Designing a minibinder for a Streptomyces DUF6875 protein

The target is a DUF6875 domain-containing protein from Streptomyces.

Target sequence: MSPEPDPEPPAEESSPPAPGPGPERRGELIRPAPVVFGDDDDADGTELGAVFRTYLRDYIGDSIGRAGPSNAICPFVRGALRAGVMHYAELRVAGHTAPRAVARALVGYLAWFDRASQRESAEHPGLVVAFPGPPAPLLPVVAAAHRAVLPAVYARGCTAALFHEDPARPDDPRHPEPRYFTAPAPFYVLRRIIPADLQLSLRVLQMFPAYHRLHAAEARRTRLRTKEAAERWNQACREHGLTP

Starting binder: DAAERLVRRLAAMSDDELAEFADAVRRRYAELRRSDPTPRIIAANFPSVISQSSDRTDFFLRLRRIARRNGISNRKVERILRVFFYILRAQGRR

Backbone model:
């Protein structure tokens, strides 16, 4: 469902421990309301939004062979754009912004998205939050906020990922997948957990209980058809004390 | 300056040529070195254009602004941007 690149899972924390939460000094971030990506490029609202729409439609959603099976990074994003359920916001974050302020903004976006996506349940709605500006000073703040809000995201039956180029981490041999971050800015994606997320949920330890709560019955019927898939499922259930 | 030259070169390609070039970059074909000088010109100048931008946001917005200022259709601009999404993927992370 999501783009093929792995999200940064919280369970594999490799950065140095962050300093303890600093005191909040600036109050609330201005949190612009999301807009729907339009079909008309002139209706996207911002120059950056227009570039992000092209990135999502023509790179993330791009597939080879139109008549064959999709091999796009995300097979659902083009449909979401056409259905008008792909949402977009720009959140300005400075390097000195307290991570708690960003986390509160992301919780606000989560609450907004939960309400919006309930009305859009027959589609694959999504919210993209872009972080314009130089990435080096903002990424540690946004990454800490992302990790802090993930439990709330999973509690609402959603999942989130932060996509960025990390100039301090060139090639990581543990993640040899094709590099997919070619967007004009770092960005956060928020979406519903769906049955196709089985493999993602087996890799991201904190996500699996939410997947199980939402989709275990369908997974047993349709997605655990090989011995290997069933064994990985059973192991994850044992690790979390959940019914196989 | 270098960004203007690059945008004009890509805009001189037909929509089909742009699509084929992006597909070739996506597939990582050695055929990027065929006799058409356009792929080599892009490969030679792309790092310079990147280094002249303050960040990736600035890079993409600058290219888009140059293209639209030169009367390049919105559809053609989108095809040009697609080329760069695949060039960045092919060059890998830093």
């Amino acid at each position: 469902m999501s783009p093929e690149p792995d999200p940064e899972p919280p369970a594999e924390e490799s950065s140095p421990p962050a300093p303890g939460p600093g005191p909040e000094r600036r109050g609330e971030l201005i949190r612009p309301a999301p807009v729907v990506f339009g079909d008309d490029d002139d209706a996207d609202g911002t120059e950056l939004g227009a570039v992000f729409r092209t990135y999502l439609r023509d790179y993330i959603g791009d597939s080879i062979g139109r008549a064959g099976p999709s091999n796009a990074i995300c097979p659902f994003v083009r449909g979401a754009l056409r259905a008008g359920v792909m949402h977009y916001a720009e959140l300005r974050v400075a390097g000195h912004t307290a991570p708690r302020a960003v986390a509160r903004a992301l919780v606000g976006y989560l609450a907004w998205f939960d309400r919006a996506s309930q009305r859009e349940s027959a589609e694959h709605p999504g919210l993209v939050v872009a972080f314009p500006g130089p990435p080096a000073p903002l990424l540690p703040v946004v990454a800490a906020a992302h990790r802090a809000v993930l439990p709330a995201v999973y509690a609402r039956g959603c999942t989130a990922a932060l996509f960025h180029e990390d100039p301090a981490r060139p090639d990581d041999p543990r993640h040899p997948e094709p590099r997919y971050f070619t967007a004009p800015a770092p960005f956060y994606v928020l979406r519903r957990i769906i049955p196709a997320d089985l493999q993602l949920s087996l890799r991201v330890l904190q996500m699996f209980p939410a997947y199980h709560r939402l989709h275990a019955a369908e997974a047993r019927r349709t997605r655990l058809r090989t011995k290997e898939a069933a064994e990985r499922w059973n192991q994850a259930c044992r690790e979390h004390g959940l019914t196989p | 300056d270098a960004a203007e030259r690059l945008v004009r070169r890509l805009a001189a390609m037909s929509d089909d040529e742009l699509a084929e070039f992006a597909d070739a970059v996506r597939r990582r074909y050695a055929e990027l070195r065929r006799s058409d000088p356009t792929p080599r010109i892009i490969a030679a100048n792309f790092p310079s254009v990147i280094s002249q931008s303050s960040d990736r946001t600035d890079f993409f917005l600058r290219l888009r602004r140059i293209a639209r200022r030169n009367g390049i259709s919105n559809r053609k601009v989108e095809r040009i941007l697609r080329v760069f999404f695949y060039i960045l993927r092919a060059q890998g992370r830093r």

Every structure and outcome here is a computer prediction, with nothing measured in a lab.

Q: The starting binder is our first parent sequence. Its E78, on helix 5, touches target T54 and forms a salt bridge with target R57, but lies near the target's acidic D41 and D58. Binder loop residue R93 grazes target D171. What does E78Y+R93S do?

A: Predicted affinity falls sharply, and the model cannot place the variant with confidence. Tyrosine would relieve the charge repulsion but give up the salt bridge, perhaps a poor trade. As with any variant that loses, its swaps are dropped.

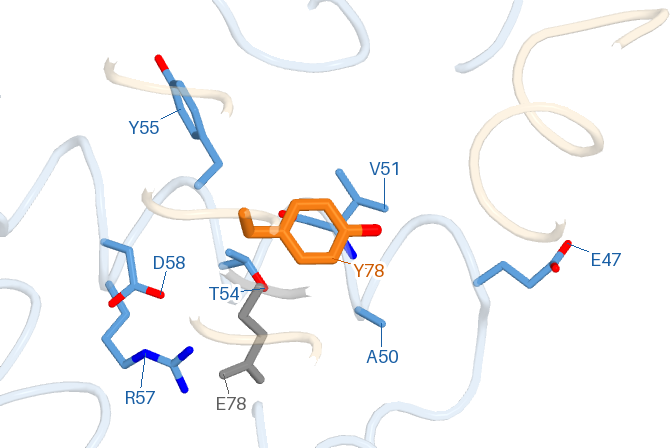
E78Y overlaid on the parent pose near target T54, R57 and D58, with the old side chain gray, the new one orange and target residues blue. Only one of the repeated predictions is pictured each time, with dashes for its possible hydrogen bonds; a bond that most other predictions lack is treated as absent in the text.

Q: Binder R65, on helix 4, pairs with target E47, while binder N74, on helix 5, hydrogen-bonds to target D41. How does R65Y+N74M fare?

A: It is far less likely to bind, by the model, and has no reliable pose. These more hydrophobic side chains probably suit the acidic patch poorly.

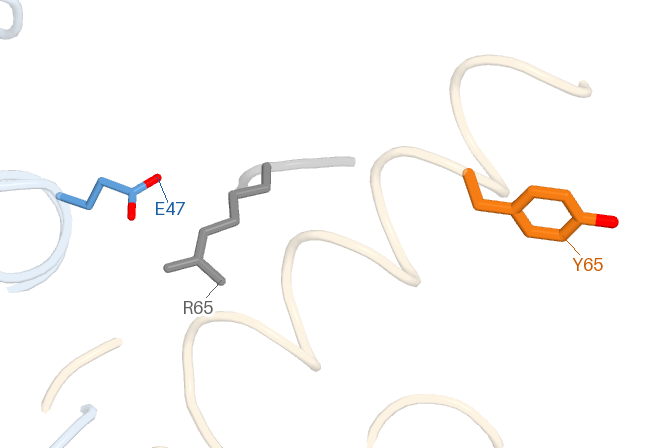
R65Y overlaid on the parent pose beside target E47.

Q: Binder R26, on helix 2, pairs with target D62 and touches I64. Binder F85, on helix 5, nestles among target T54, Y55, Y59 and T182. What if both change along with R65, the partner of target E47, in R26W+R65S+F85Y?

A: Predicted affinity drops steeply, leaving the binder's position uncertain. The missing positive charges could be responsible, as could a hydroxyl forced into a largely nonpolar site.

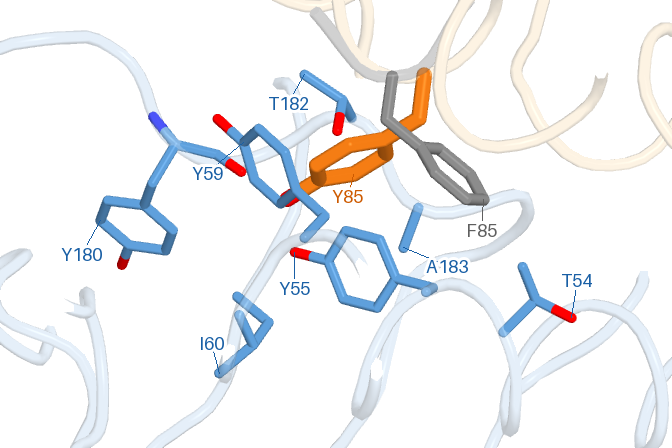
F85Y overlaid on the parent pose among target T54, Y55, Y59 and T182.

Q: Binder loop residue D55 brushes target G133 and P134, and F60, on binder helix 4, rests against target V51 and P184. What about D55F+F60A?

A: The model makes binding much less likely and settles on no clear arrangement. Alanine is probably too small to fill the ring's hydrophobic space, and the added bulk in the loop may also hurt.

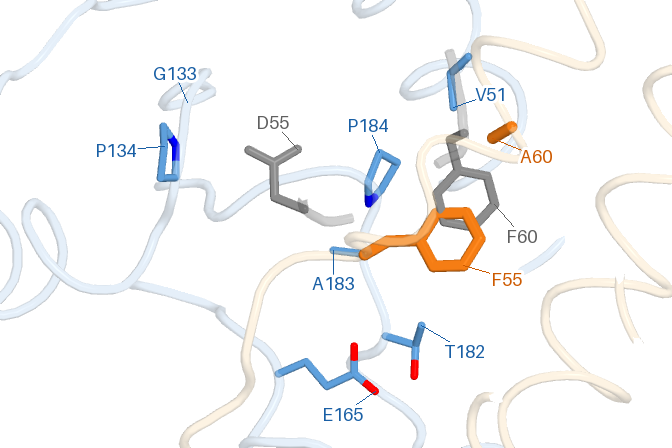
D55F+F60A with target V51, G133, P134 and P184.

Q: F60M+R64K+F85M replaces the binder rings lying on target V51 and P184 and on target Y55 and Y59. It also changes R64, on helix 4, which skims target E47, A50 and V51. What happens?

A: There is a large fall in predicted affinity, with no dependable pose. Each swap preserves hydrophobicity or charge, so shape may matter: flexible methionine might not pack as a flat ring does.

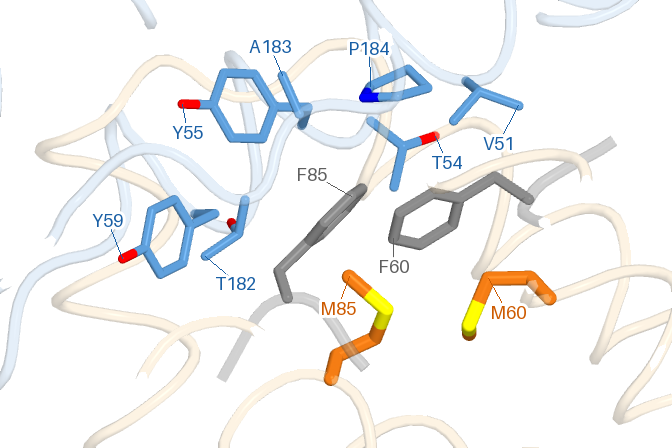
F60M+F85M overlaid on the parent pose near target V51, Y55, Y59 and P184.

Q: Binder L61, on helix 4, touches target E47 and L48. Binder Y86, on helix 5, leans on target Y59 and hydrogen-bonds to D62. What follows from L61I+Y86H?

A: Predicted affinity falls a long way. The binder shifts, with I61 losing target L48 and H86 keeping target Y59 but not the bond to D62. Binder R82 also loses a hydrogen bond to the backbone of target D58. New contacts from binder R64, N74 and R89 apparently do not compensate. Histidine may be too short to replace tyrosine's hydroxyl.

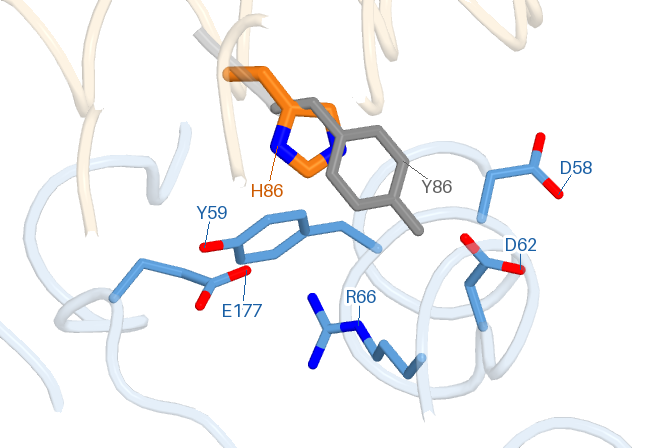
Y86H with target D58, Y59 and D62.

Q: Binder I41, on helix 3, has no lasting target contact. Binder R56, on helix 4, pairs with target E165 and lies along F181, T182 and P184. Binder E78 still pairs with target R57, close to D41 and D58. What does I41E+R56N+E78D do?

A: Predicted affinity rises, and this variant becomes the parent sequence. N56 gives up the salt bridge but hydrogen-bonds to the backbone of target A183 and still touches P184. D78 keeps target R57, gains a hydrogen bond to T54 and is no longer near D41, though D58 stays close. The shorter acid plausibly keeps the attraction with less repulsion, but no single swap can be credited.

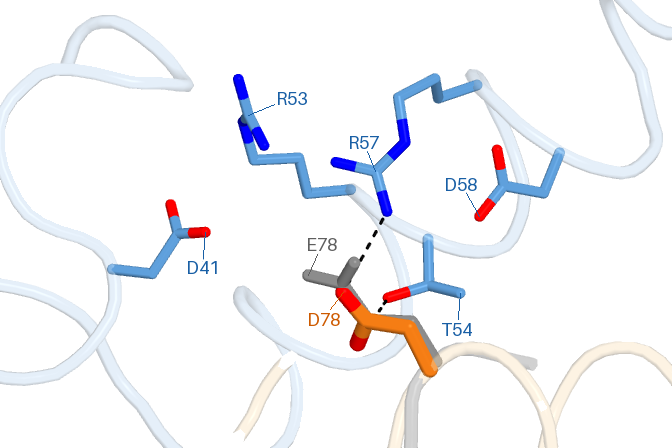
E78D with target D41, T54, R57 and D58.

Q: Binder R26 and R82 both form salt bridges with target D62, and R82, on helix 5, also bonds to the backbone of target D58. How does R26I+R82S compare?

A: By the model, it is much less likely to bind. The pose moves, I26 makes no stable contact, and S82 hydrogen-bonds to target D58 without reaching D62. Removing both positive partners of that acid is a likely cause, although binder R64 also loses a salt bridge to target E47.

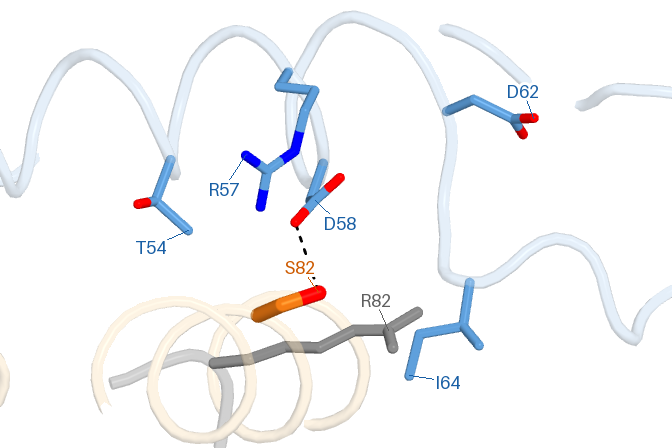
R82S with target D58, D62 and I64.

Q: Binder F85 sits against target T54, Y55 and Y59, while binder Y86 touches target Y59 and I64 and bonds to D62. What comes of F85V+Y86T?

A: Predicted affinity plunges, and no convincing complex emerges. Small, beta-branched residues probably cannot cover the target's tyrosines, and they also tend to be less comfortable in a helix.

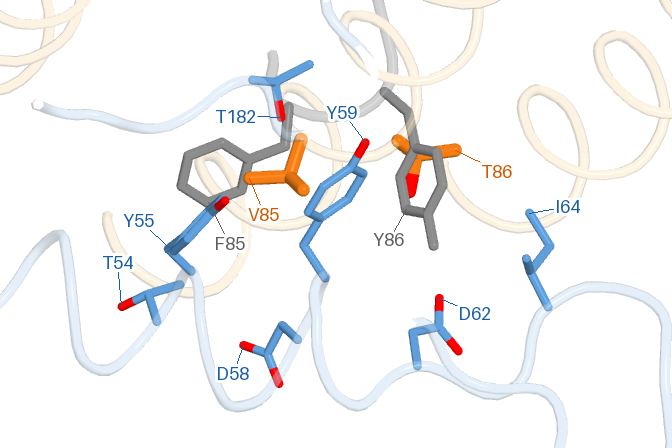
F85V+Y86T overlaid on the parent pose near target Y55, Y59 and D62.

Q: Binder R82 engages target D58 and D62, and binder R93 now just reaches target E177. What about R82D+R93E?

A: Binding becomes far less likely in the model, which finds no trustworthy placement. Both swaps put acids opposite acids. Repulsion probably matters more at position 82, where the original contact is closer.

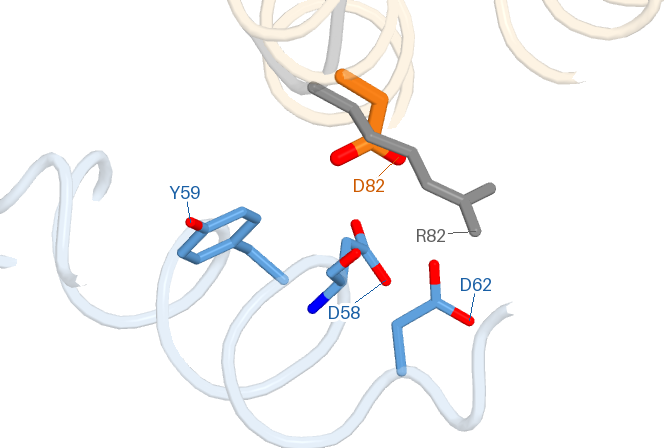
R82D overlaid on the parent pose near target D58, Y59 and D62.

Q: Binder D55 now rests on target P134, and binder L61 on target E47 and L48. How does D55H+L61F do?

A: A steep fall in predicted affinity follows, with the pose unresolved. Rings may crowd these sites, which would fit the variant carrying D55F, though neither position is tested alone.

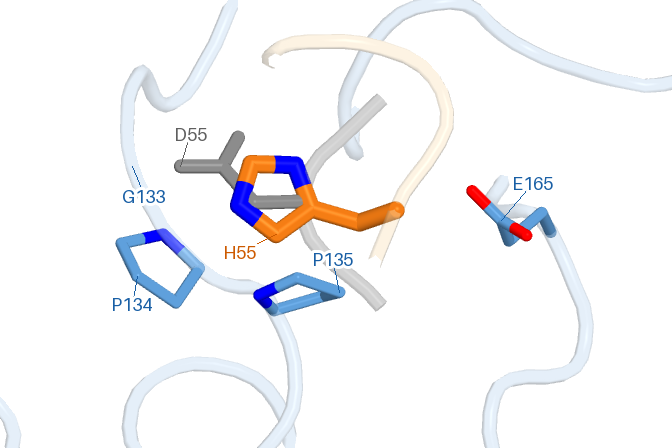
D55H with target G133, P134, P135 and E165.

Q: Binder R64 pairs with target E47, binder N74 now lacks a consistent partner, and L81, on binder helix 5, touches target V51 and T54. What is the effect of R64D+N74Q+L81E?

A: The variant is far less likely to bind, by the model, and cannot be positioned reliably. D64 would be expected to repel target E47, while E81 would press a charge against nonpolar target V51.

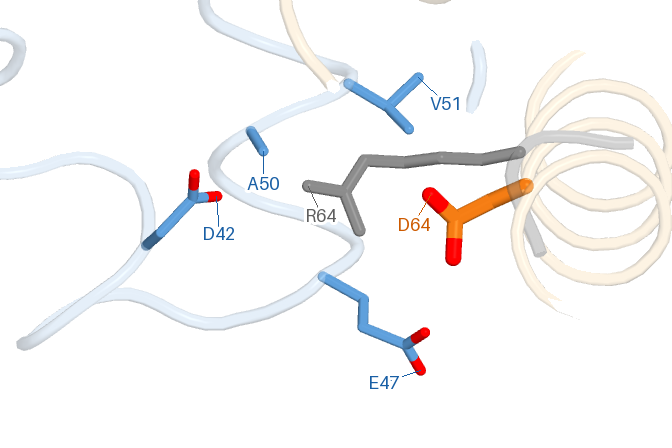
R64D overlaid on the parent pose near target D42, E47, A50 and V51.

Q: In the loop before binder helix 4, S54 grazes target P135 and D55 lies on target P134. What does S54E+D55S do?

A: Predicted affinity rises, so both swaps join the parent sequence. Neither new residue keeps a regular hold on the target. The binder shifts, bringing R64 onto target V51 and R68 into a salt bridge with target E47, while binder R26, L61 and R65 lose some packing. Releasing the loop may let helix 4 settle better, but the contacts do not clearly explain the gain.

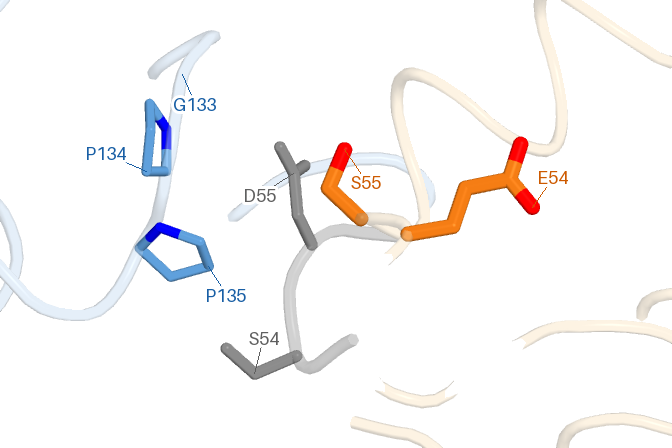
S54E+D55S with target G133, P134 and P135.

Q: Binder N56 bonds to the backbone of target A183, F60 covers target V51 and P184, and D78 engages target T54 and R57. Where does N56D+F60E+D78S lead?

A: It leads to a large drop in predicted affinity and an uncertain pose. Possible causes are a charge on the hydrophobic patch, the loss of asparagine's hydrogen-bond donor and the missing salt bridge to target R57.

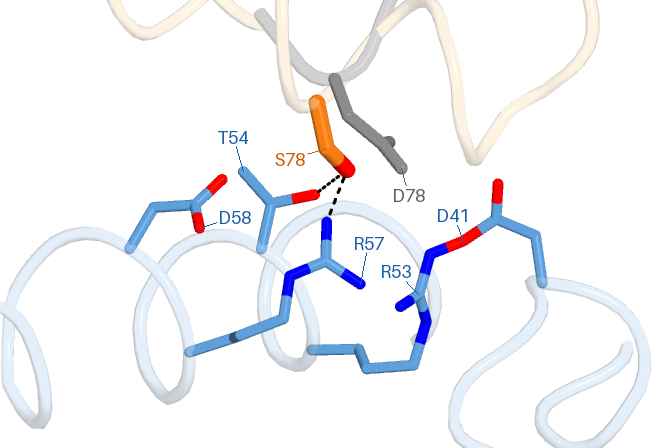
D78S with target T54, R57 and D58.

Q: On helix 4, the binder's own D58 has no persistent target contact, and R68 pairs with target E47. Binder loop residue G92 brushes target Y180. What about D58E+R68K+G92R?

A: Predicted affinity falls, though not drastically. R92 gains a salt bridge to target E165, but K68 scarcely reaches target E47, and binder R64 loses its bridge there too. Binder D78 also comes near target D41 again. The new pairing seems not to repay those costs.

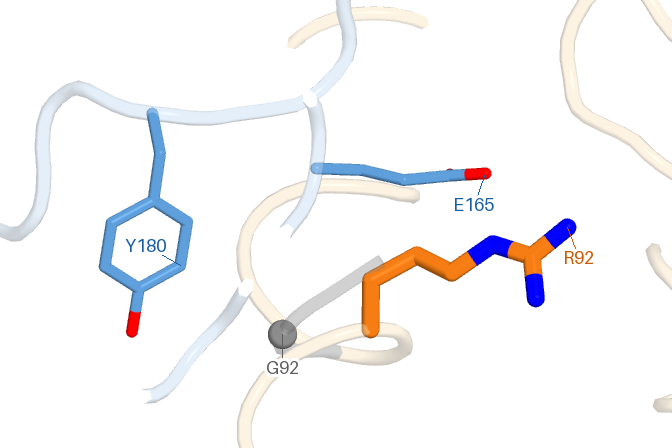
G92R with target E165 and Y180.

Q: Along binder helix 5, D78 pairs with target R57, R82 pairs with target D62, and R89 lies on target Y59 and Y180 while pairing with E177. How does D78L+R82E+R89T fare?

A: The model finds it much less likely to bind and offers no firm pose. None of these salt bridges can survive the swaps, and E82 would face target acids, so a poor charge match is the likely reason.

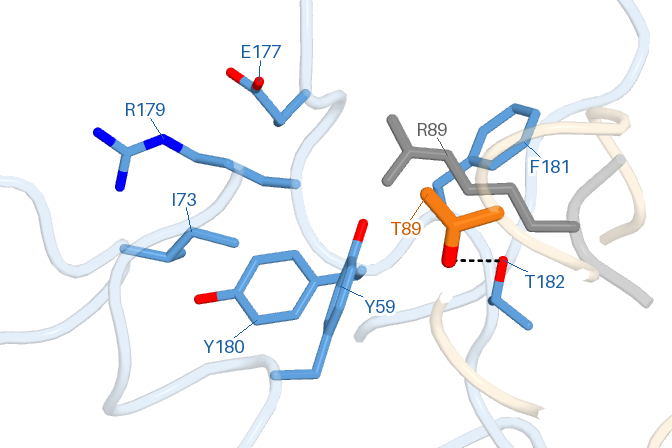
R89T with target Y59, E177 and Y180.

The best design carries I41E+S54E+D55S+R56N+E78D. Its interface is modelled with confidence, and its predicted affinity is far above that of the starting binder.

Final sequence: DAAERLVRRLAAMSDDELAEFADAVRRRYAELRRSDPTPREIAANFPSVISQSESNTDFFLRLRRIARRNGISNRKVDRILRVFFYILRAQGRR

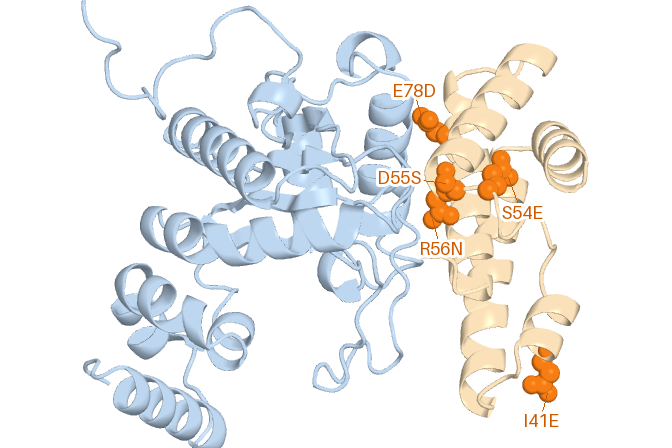
The whole final complex, with the target pale blue, the binder pale orange and side chains that differ from the start as orange spheres.

Because the swaps always come in groups, preferences at single positions are inferences. The predictions favor a hydrophobic center on binder helices 4 and 5: phenylalanine at 60 against target V51 and P184, leucines at 61 and 81, phenylalanine at 85 against target Y55 and Y59, and tyrosine at 86 reaching target D62. Beside it, binder N56 and T57 hydrogen-bond to the target backbone at A183 and P184.

Around that center, they favor charges that complement a mostly acidic surface: binder arginines at 64 and 68 for target E47, at 82 for target D62 and at 89 for target E177, with a short acid at 78 for target R57 and T54. They disfavor shrinking or replacing the central rings, adding rings at binder positions 55 or 61, putting charges at 60 or 81, and setting acids at 64 or 82 opposite the target's own.